Fitting a 64-residue helical minibinder to Secretion activator protein

The patch of Secretion activator protein that this binder covers is mixed. It has a small greasy area on its helices, a cluster of arginines beside it, and loops on either side that offer acidic groups, exposed backbone, histidines and a tryptophan. The binder meets it with three helices. Every structure and every ranking discussed here is computed by a prediction model; nothing has been measured in a lab.

Target sequence: MATFNEAFEGTSAHEGGYVNDPVDRGGETYRGIARVHHPEWTGWQRVDALRGKRGFPNSLDRDTGLQQAVAAFYKDAYWDRFQGDALPDQSVANELYDTAVNMGVRRAVRFLQSALNLLNRDQADYADLIVDGWFGDKTLATVTTLLHEDRSSDALVKLMNIQQGARYVEIMAGDSRQERFARGWIKRV
Starting binder: MTERDRRLSDEIRDVVAAVVEEARRIAGGSRSEADLERALSRAIDRHPRLTADFEVRVLRELRR

In silico complex, binder last:
Amino acid sequence: MATFNEAFEGTSAHEGGYVNDPVDRGGETYRGIARVHHPEWTGWQRVDALRGKRGFPNSLDRDTGLQQAVAAFYKDAYWDRFQGDALPDQSVANELYDTAVNMGVRRAVRFLQSALNLLNRDQADYADLIVDGWFGDKTLATVTTLLHEDRSSDALVKLMNIQQGARYVEIMAGDSRQERFARGWIKRV
Amino acid sequence: MTERDRRLSDEIRDVVAAVVEEARRIAGGSRSEADLERALSRAIDRHPRLTADFEVRVLRELRR
């Protein structure tokens, strides 16, 4: 079964550090978690305890409990929403997670469902899914059936990644200000 | 901070509020996670902004 830690360590979306510039209205943020939006996040107790002490803010990166709180936040917000622990393939889970943290869980799941439908040999292997972005038991069962029939996740992951790439191109074509992210997106493939 | 940046921040806040209201109507008072996730998915279809955090914010508000 897929493990969260492999997906979490393989994704760069939460690589940012500590930011709290008084002139920046985004406010206090650690590894992509903003205090303004998540004041109840328990990691802030650890941030508060280290503020004003020697080594701050670099000392945050060495606080094991804080890193565990960051991981727990992303697991709950993304990985658990597509039943990542139940997925029978790490490559599928990694691709879902990476798309989810960058574009949202709904879109990541729609890419999966659409790719599964393309690979069902005209519904001979399994029926078409409703492409609704909801990862329920039927979606999980369909992934399992595909992996049994193909004995590989390669075609599925490639079709998911193609859709992710097409979405990035669509975004840049509609708003050129997003082009500053292009090379980062492309390196993921 | 530019007026454009302030305006974008306010627009995002307004979109979150609107999506939450729509998702609540779709969920019909249900508090089940499956119904909230489905309601979120349907509400977001009308608001194609690219931010993963947007869904997290809306879902958090729905759970209240």
């Amino acid at each position: 079964m897929a493990t969260f830690n492999e997906a979490f360590e393989g994704t760069s979306a939460h690589e940012g550090g500590y930011v709290n510039d008084p002139v920046d209205r985004g406010g206090e943020t650690y590894r992509g978690i903003a205090r303004v939006h998540h004041p109840e996040w328990t990691g802030w107790q650890r941030v508060d305890a280290l503020r004003g002490k020697r080594g701050f803010p670099n000392s945050l990166d060495r606080d094991t409990g804080l890193q565990q709180a960051v991981a727990a936040f992303y697991k709950d917000a993304y990985w658990d929403r597509f039943q990542g622990d139940a997925l029978p393939d790490q490559s599928v889970a990694n691709e879902l997670y990476d798309t989810a943290v960058n574009m949202g869980v709904r879109r990541a799941v729609r890419f999966l469902q659409s790719a599964l439908n393309l690979l069902n040999r005209d519904q001979a292997d399994y029926a078409d899914l409703i492409v609704d972005g909801w990862f329920g038991d039927k979606t999980l069962a369909t992934v399992t059936t595909l992996l049994h029939e193909d004995r590989s996740s390669d075609a599925l992951v490639k079709l998911m990644n193609i859709q992710q790439g097409a979405r990035y191109v669509e975004i840049m074509a509609g708003d050129s200000r997003q082009e500053r992210f292009a090379r980062g997106w492309i390196k993921r493939v | 901070m530019t007026e454009r940046d302030r305006r974008l921040s306010d627009e995002i806040r307004d979109v979150v509020a609107a999506v939450v209201e729509e998702a609540r109507r779709i969920a019909g008072g249900s508090r089940s996670e499956a119904d909230l996730e489905r309601a979120l998915s349907r509400a977001i279809d009308r608001h194609p902004r690219l931010t993963a955090d947007f869904e997290v914010r809306v879902l958090r508000e729905l759970r209240r």

On the target, F73, A77 and Y78 form the greasy area, and R81, R106 and R110 supply positive charge. One flanking loop region runs from N20 to E28, another from V36 to E40, and a third holds D132, G133 and W134. In the starting design, binder helix 2 faces W134 and the arginines, while helix 3 lies over A77 and Y78 and reaches R81, H38 and E40. This design is the first reference, and each trial is compared with the best design so far.

Trial 1 is E55→F/R60→E, both on binder helix 3. E55 forms a salt bridge with target R81 and its side chain bonds to the backbone of V105 and R106; R60 pairs with target E40 and bonds to H38. The variant ranks lower, and the reference stays. The model gives no dependable placement for the new side chains. A likely reason is charge: F55 cannot pair with R81, and E60 brings a negative charge towards E40.

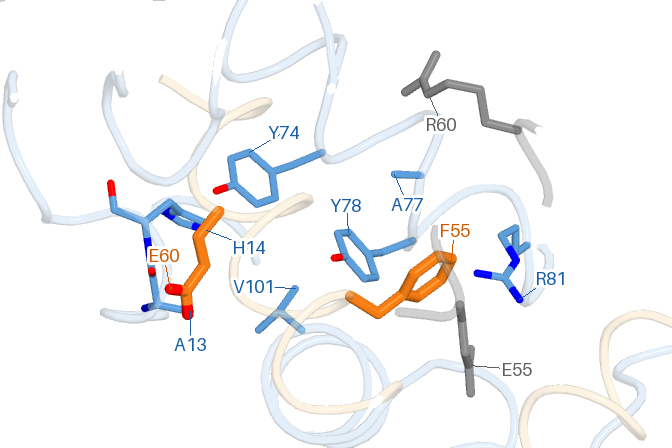
E55→F/R60→E laid onto the earlier design's pose, with the old side chains gray, the new ones orange and target residues including Y78 and R81 blue. Here and below, any dashes link polar atoms that lie close in one sampled model; the text counts only contacts that most of the models share.

Trial 2 is S41→Y/P48→D. S41, on helix 2, bonds through its own backbone to target R106 and through its side chain to the backbone of D132. P48, in the loop after that helix, makes only slight contact with R167. Predicted binding is reduced, so neither change is kept. The new contacts are unresolved, but tyrosine's bulk may be hard to fit where a small serine sat.

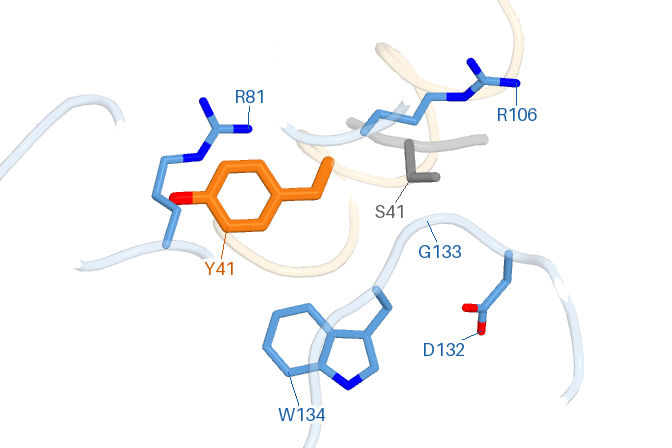
S41→Y laid onto the earlier design's pose, near target R106, D132, G133 and W134.

Trial 3 is S41→N/V56→I. S41 has the contacts just described, and V56, on helix 3, sits against target H38, A77 and Y78. This variant ranks higher and becomes the reference, carrying both changes forward. N41 now bonds to the backbone of D132 and G133 and touches R106, while I56 keeps the same three neighbors. Elsewhere R38 gains a salt bridge with D132, though R60 loses its bond to H38. Asparagine's polar side chain plausibly suits the exposed loop backbone, but the two changes are not separated.

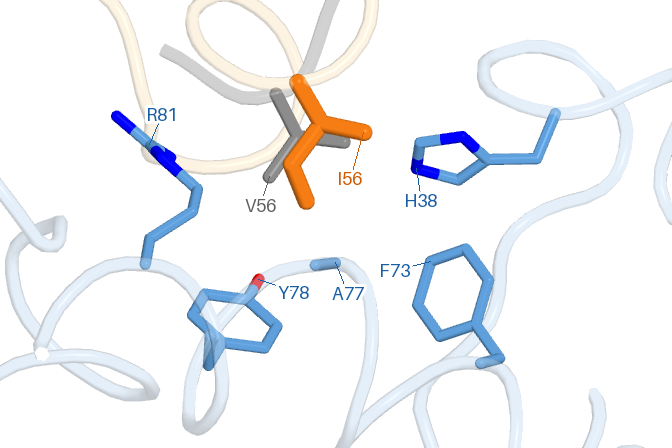
V56→I beside target H38, F73, A77, Y78 and R81.

Trial 4 is A34→H/A52→Y. A34, on helix 2, rests against target W134; A52, on helix 3, lightly touches Y78, A100, M103 and G104. The variant ranks far lower, and the reference stands. No reliable new contacts can be read. Both replacements are much larger than alanine, so crowding is a reasonable guess at either site.

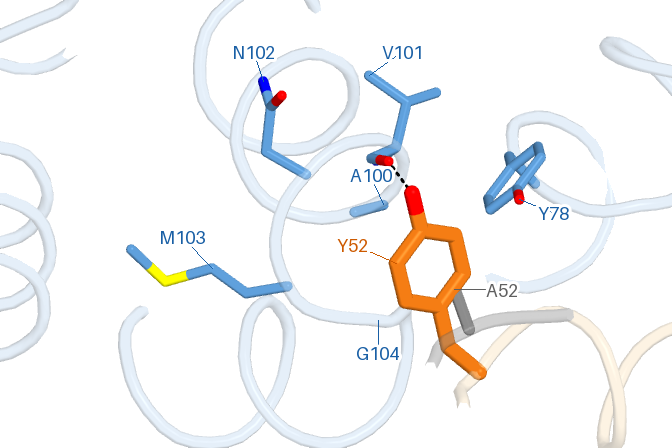
A52→Y near target Y78, A100, V101, N102, M103 and G104.

Trial 5 is D53→E/I56→V. On helix 3, D53 touches target H37 and H38 and bonds to H38, while I56 covers H38, A77 and Y78. The predicted effect is strongly negative, and both changes are dropped. Where the new side chains settle is unclear. Each change is modest, one lengthening an acid and the other trimming a greasy side chain, so the contacts do not explain so large a drop.

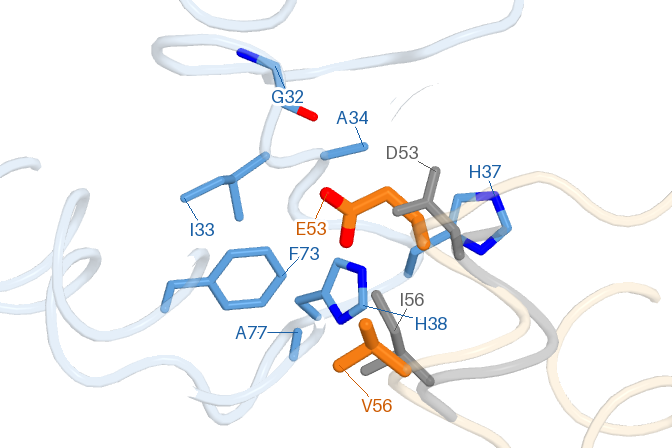
I56→V/D53→E laid onto the earlier design's pose, near target H37, H38, F73 and A77.

Trial 6 is I12→G/F54→Y. I12, on helix 1, sits against target V36 and H37, and F54, on helix 3, also rests on H37. Predicted binding is greatly reduced, leaving the reference as it was. The variant's interface is not predicted with confidence. Glycine has no side chain to cover V36, which probably costs greasy contact; the share due to F54→Y is unknown.

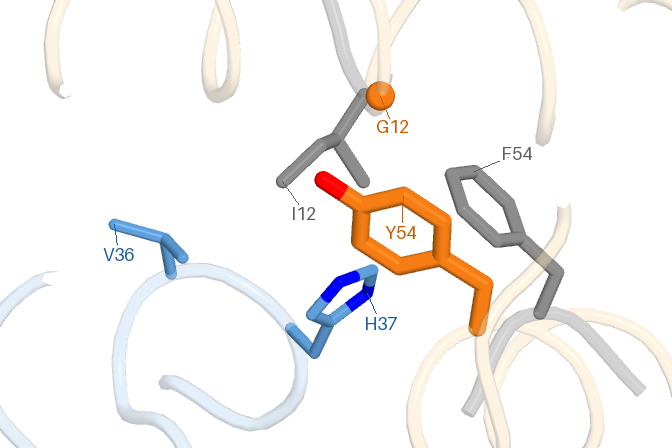
I12→G/F54→Y laid onto the earlier design's pose, beside target V36 and H37.

Trial 7 is R4→Y/A34→P. The side chain of R4, on helix 1, bonds to the backbone of target P22 and D24, and A34 sits against W134. The variant ranks much lower and is set aside. Its new contacts cannot be trusted. Proline tends to disrupt a helix, a plausible problem at position 34, though losing the arginine may matter too.

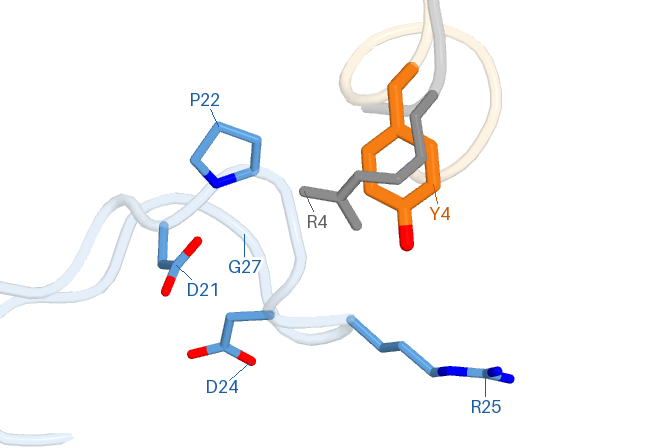
R4→Y near target D21, P22, D24, R25 and G27.

Trial 8 is N41→I/D53→G. N41 bonds to the backbone of target D132 and G133 and touches R106; D53 bonds to H38 and leans on H37. The predicted effect is negative and large, so N41 and D53 remain. The model finds no clear placement for the replacements. Neither new side chain can hydrogen-bond, which may be the cost at both positions.

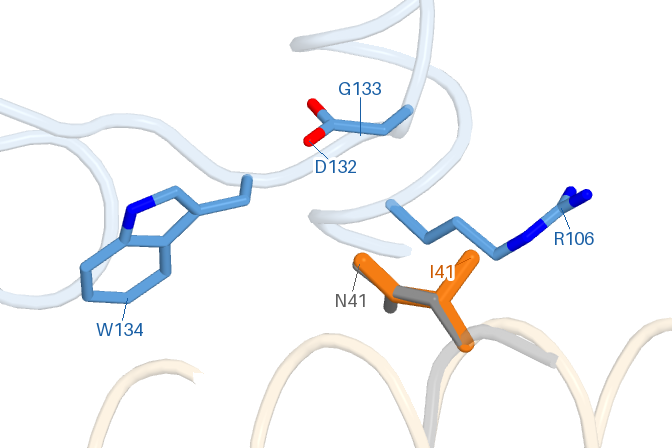
N41→I laid onto the earlier design's pose, near target R106, D132, G133 and W134.

Trial 9 is L8→K/R38→S. L8, on helix 1, covers target V36. R38, on helix 2, pairs with D132 and rests on W134. The variant falls far below the reference, which is unchanged. New contacts remain uncertain. Lysine puts a charge against greasy V36 and serine removes the charge facing D132, so either change could contribute.

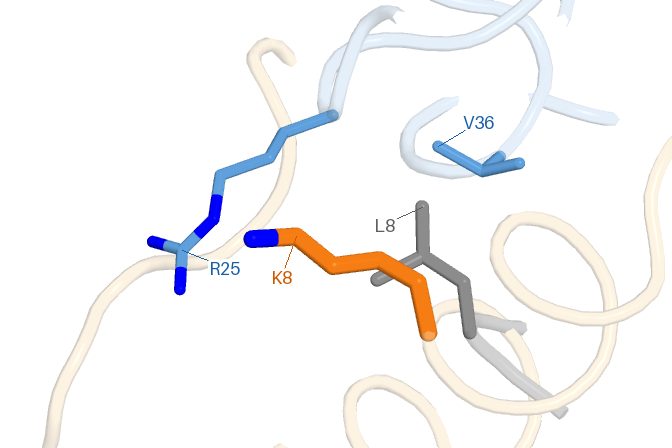
L8→K laid onto the earlier design's pose, near target R25 and V36.

Trial 10 is E33→L/R38→M. E33, on helix 2, only grazes target W134, while R38 has its salt bridge with D132 and its contact with W134. Predicted binding is much reduced, and the changes are not carried forward. The resulting interface is too uncertain to describe. Methionine is long but uncharged, so it cannot replace the pairing with D132.

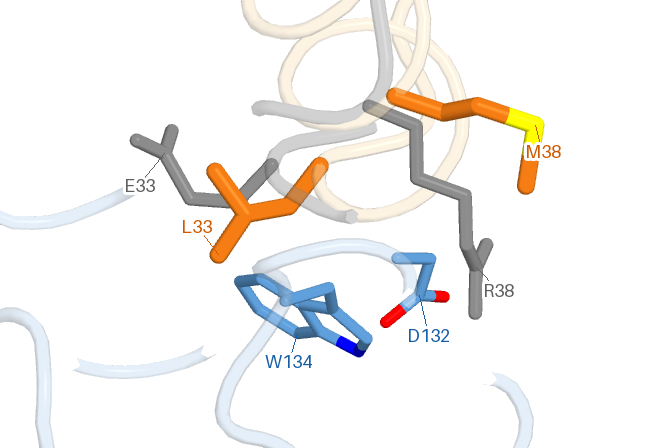
R38→M/E33→L laid onto the earlier design's pose, near target D132 and W134.

Trial 11 is D5→E/R38→Q. D5, on helix 1, makes slight contact with target V36; R38 again pairs with D132 and touches W134. The variant ranks far lower, and the reference holds. Here the new contacts are clear. E5 reaches G27 and V36 and bonds to the backbone of E28, but Q38 has no steady contact with the target. Glutamine is polar yet uncharged, so the lost salt bridge likely outweighs what E5 gains.

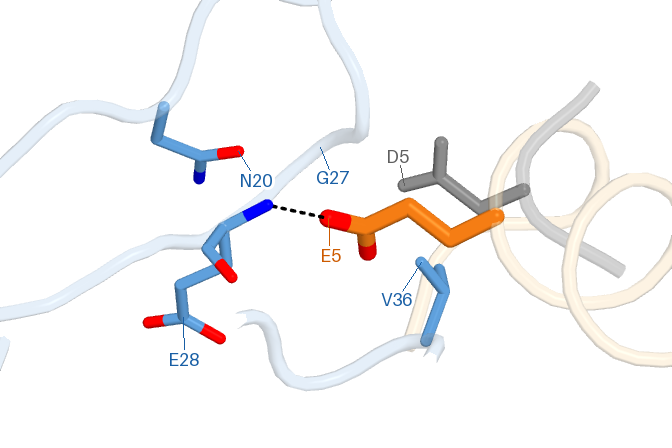
D5→E near target N20, G27, E28 and V36.

Trial 12 is R4→H/I12→V. R4 bonds to the backbone of target P22 and D24, and I12 sits against V36 and H37. The predicted effect is strongly negative, and the reference keeps R4 and I12. No firm contacts emerge for the new residues. Histidine is shorter than arginine and may not reach the loop as well, but the pair does not show which change is responsible.

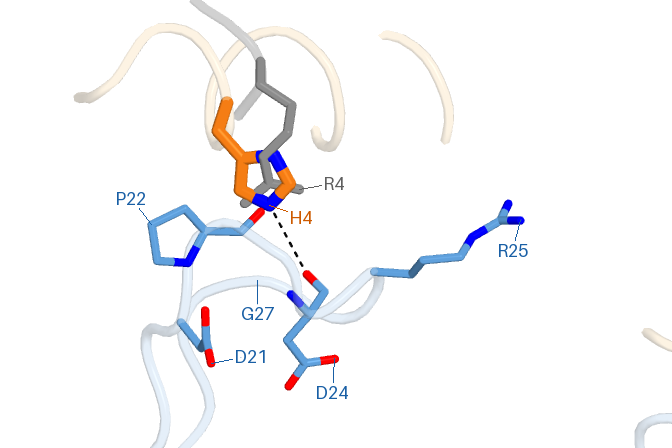
R4→H near target D21, P22, D24, R25 and G27.

Trial 13 is A34→M/L59→Y. A34 rests on target W134, and L59, on helix 3, lies against R81. The variant drops well below the reference and is not adopted. The model leaves its contacts unsettled. Both new side chains are larger than the old ones, so a poorer fit is possible at either.

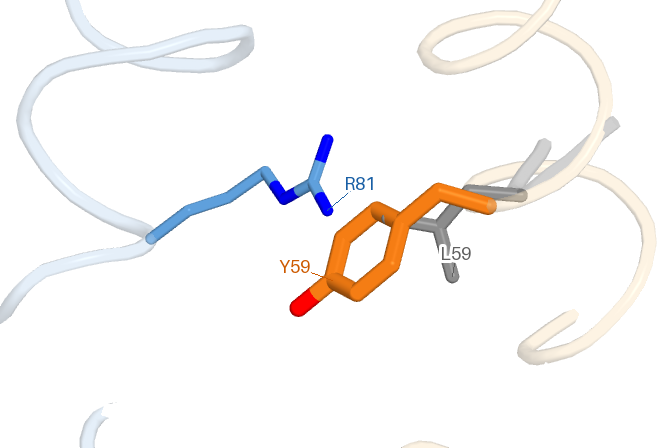
L59→Y beside target R81.

Trial 14 is R4→A/L59→D. R4 holds the backbone of target P22 and D24, and L59 touches R81. Predicted binding is again greatly reduced, with no change to the reference. The placement of the variant is doubtful. Alanine cannot make R4's hydrogen bonds, a probable loss; an acid near R81 might look attractive by charge, but it does not rescue the pair.

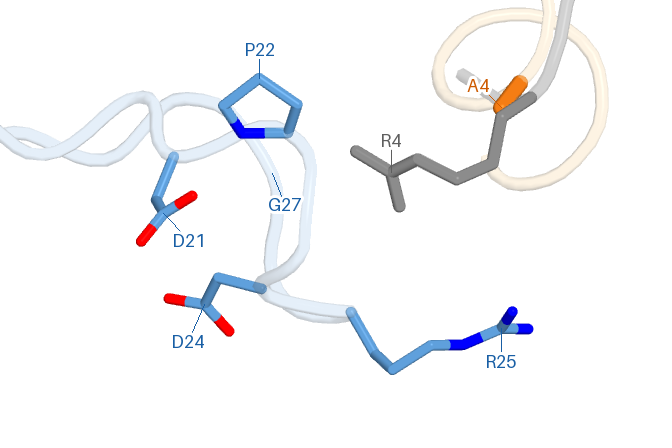
R4→A near target D21, P22, D24, R25 and G27.

Trial 15 is D53→S/I56→L. D53 bonds to target H38 and touches H37, while I56 covers H38, A77 and Y78. The variant ranks far lower, so D53 and I56 stay. Its new contacts are not resolved. Serine is shorter and uncharged, which may weaken the link to H38, while leucine is as greasy as isoleucine but differently shaped.

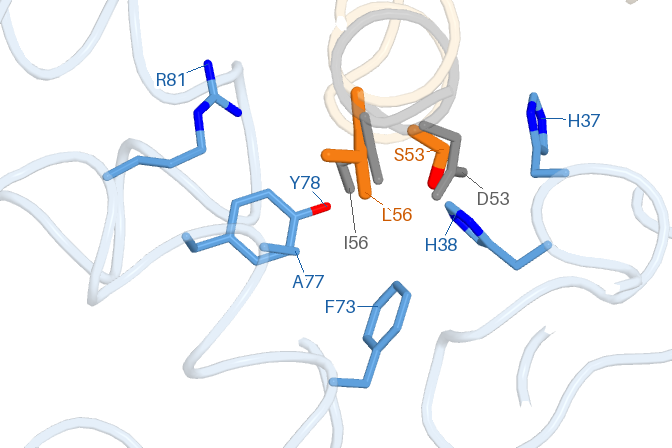
I56→L/D53→S near target H37, H38, F73, A77, Y78 and R81.

Trial 16 is I12→V/I44→M. I12 sits against target V36 and H37; I44, on helix 2, has no steady contact in the reference. The variant ranks far higher and becomes the new reference, with both changes carried forward. V12 keeps V36 and H37, while M44 touches R106 and bonds to it through its own backbone. E55 also regains a bond to the backbone of R106. Methionine's longer, flexible side chain may help it reach R106, though the pair does not isolate its effect.

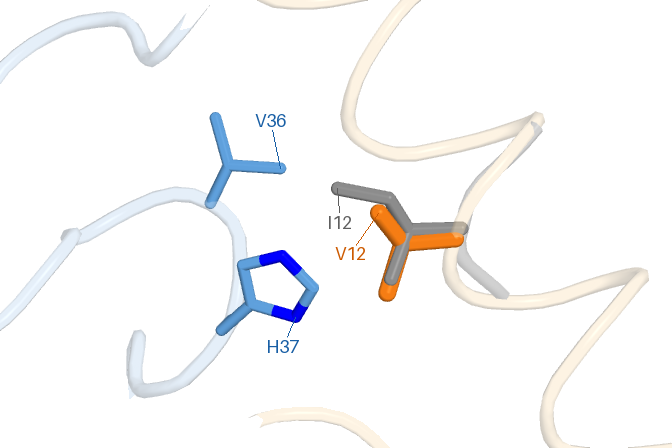
I12→V beside target V36 and H37.

Trial 17 is R60→L/R64→E. R60, on helix 3, barely reaches target E40, whereas R64, in the loop at the chain's end, forms a salt bridge with it. The predicted effect is negative and large, and the reference stays. The variant has no trustworthy set of contacts. E64 would set a negative charge against E40, a likely source of repulsion.

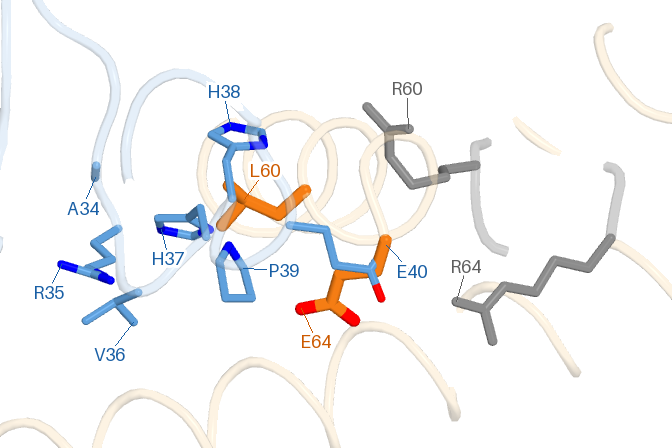
R64→E/R60→L laid onto the earlier design's pose, near target H37, H38, P39 and E40.

The best design overall is therefore the one from trial 16, which carries I12→V, S41→N, I44→M and V56→I and ranks far above the start.

Final binder: MTERDRRLSDEVRDVVAAVVEEARRIAGGSRSEADLERALNRAMDRHPRLTADFEIRVLRELRR

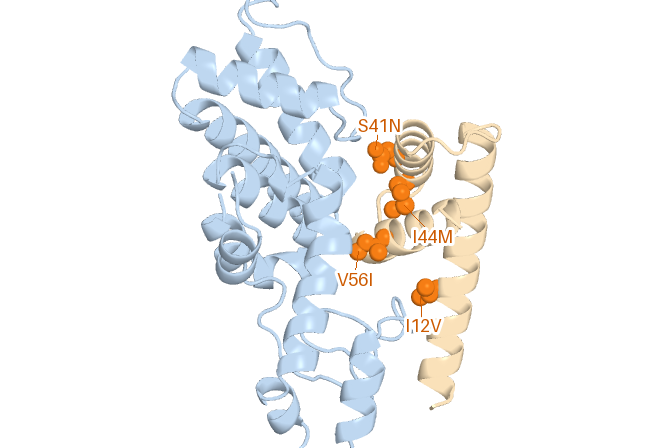
The whole final complex, with the target pale blue, the binder pale orange and the side chains that differ from the start as orange spheres.

What does this target want from a binder? The predictions favor matching each part of the surface in kind. Against the arginines, they favor acids: E37 and E55 pair with R81, and D45 with R106 and R110. Against the acidic spots, they favor arginine: R38 faces D132 and R64 faces E40. Serine, methionine and glutamine at 38 all came with large drops, each alongside another change.

For the exposed loop backbone, a side chain that can hydrogen-bond looks best. N41 does this at D132 and G133, and R4 at D21, P22 and D24. Tyrosine and isoleucine at 41 ranked lower, as did tyrosine, histidine and alanine at 4, always in pairs. D53, bonded to H38, was never replaced without a large loss, even by glutamate.

The greasy contacts call for fitted, uncharged side chains: L8 on V36, V12 on V36 and H37, F54 on H37, I56 on A77 and Y78, and L59 on R81. Valine at 12 appears in both a much weaker pair and a much stronger one, so its partners and surroundings matter. At 34, beside W134, small alanine is favored over histidine, proline or methionine.

The things to avoid are like charges facing each other, lost polar partners at the loops, and bulk or proline where a small helical residue fits. Since the changes came in pairs, these remain predicted tendencies, and testing them singly would be the natural next step.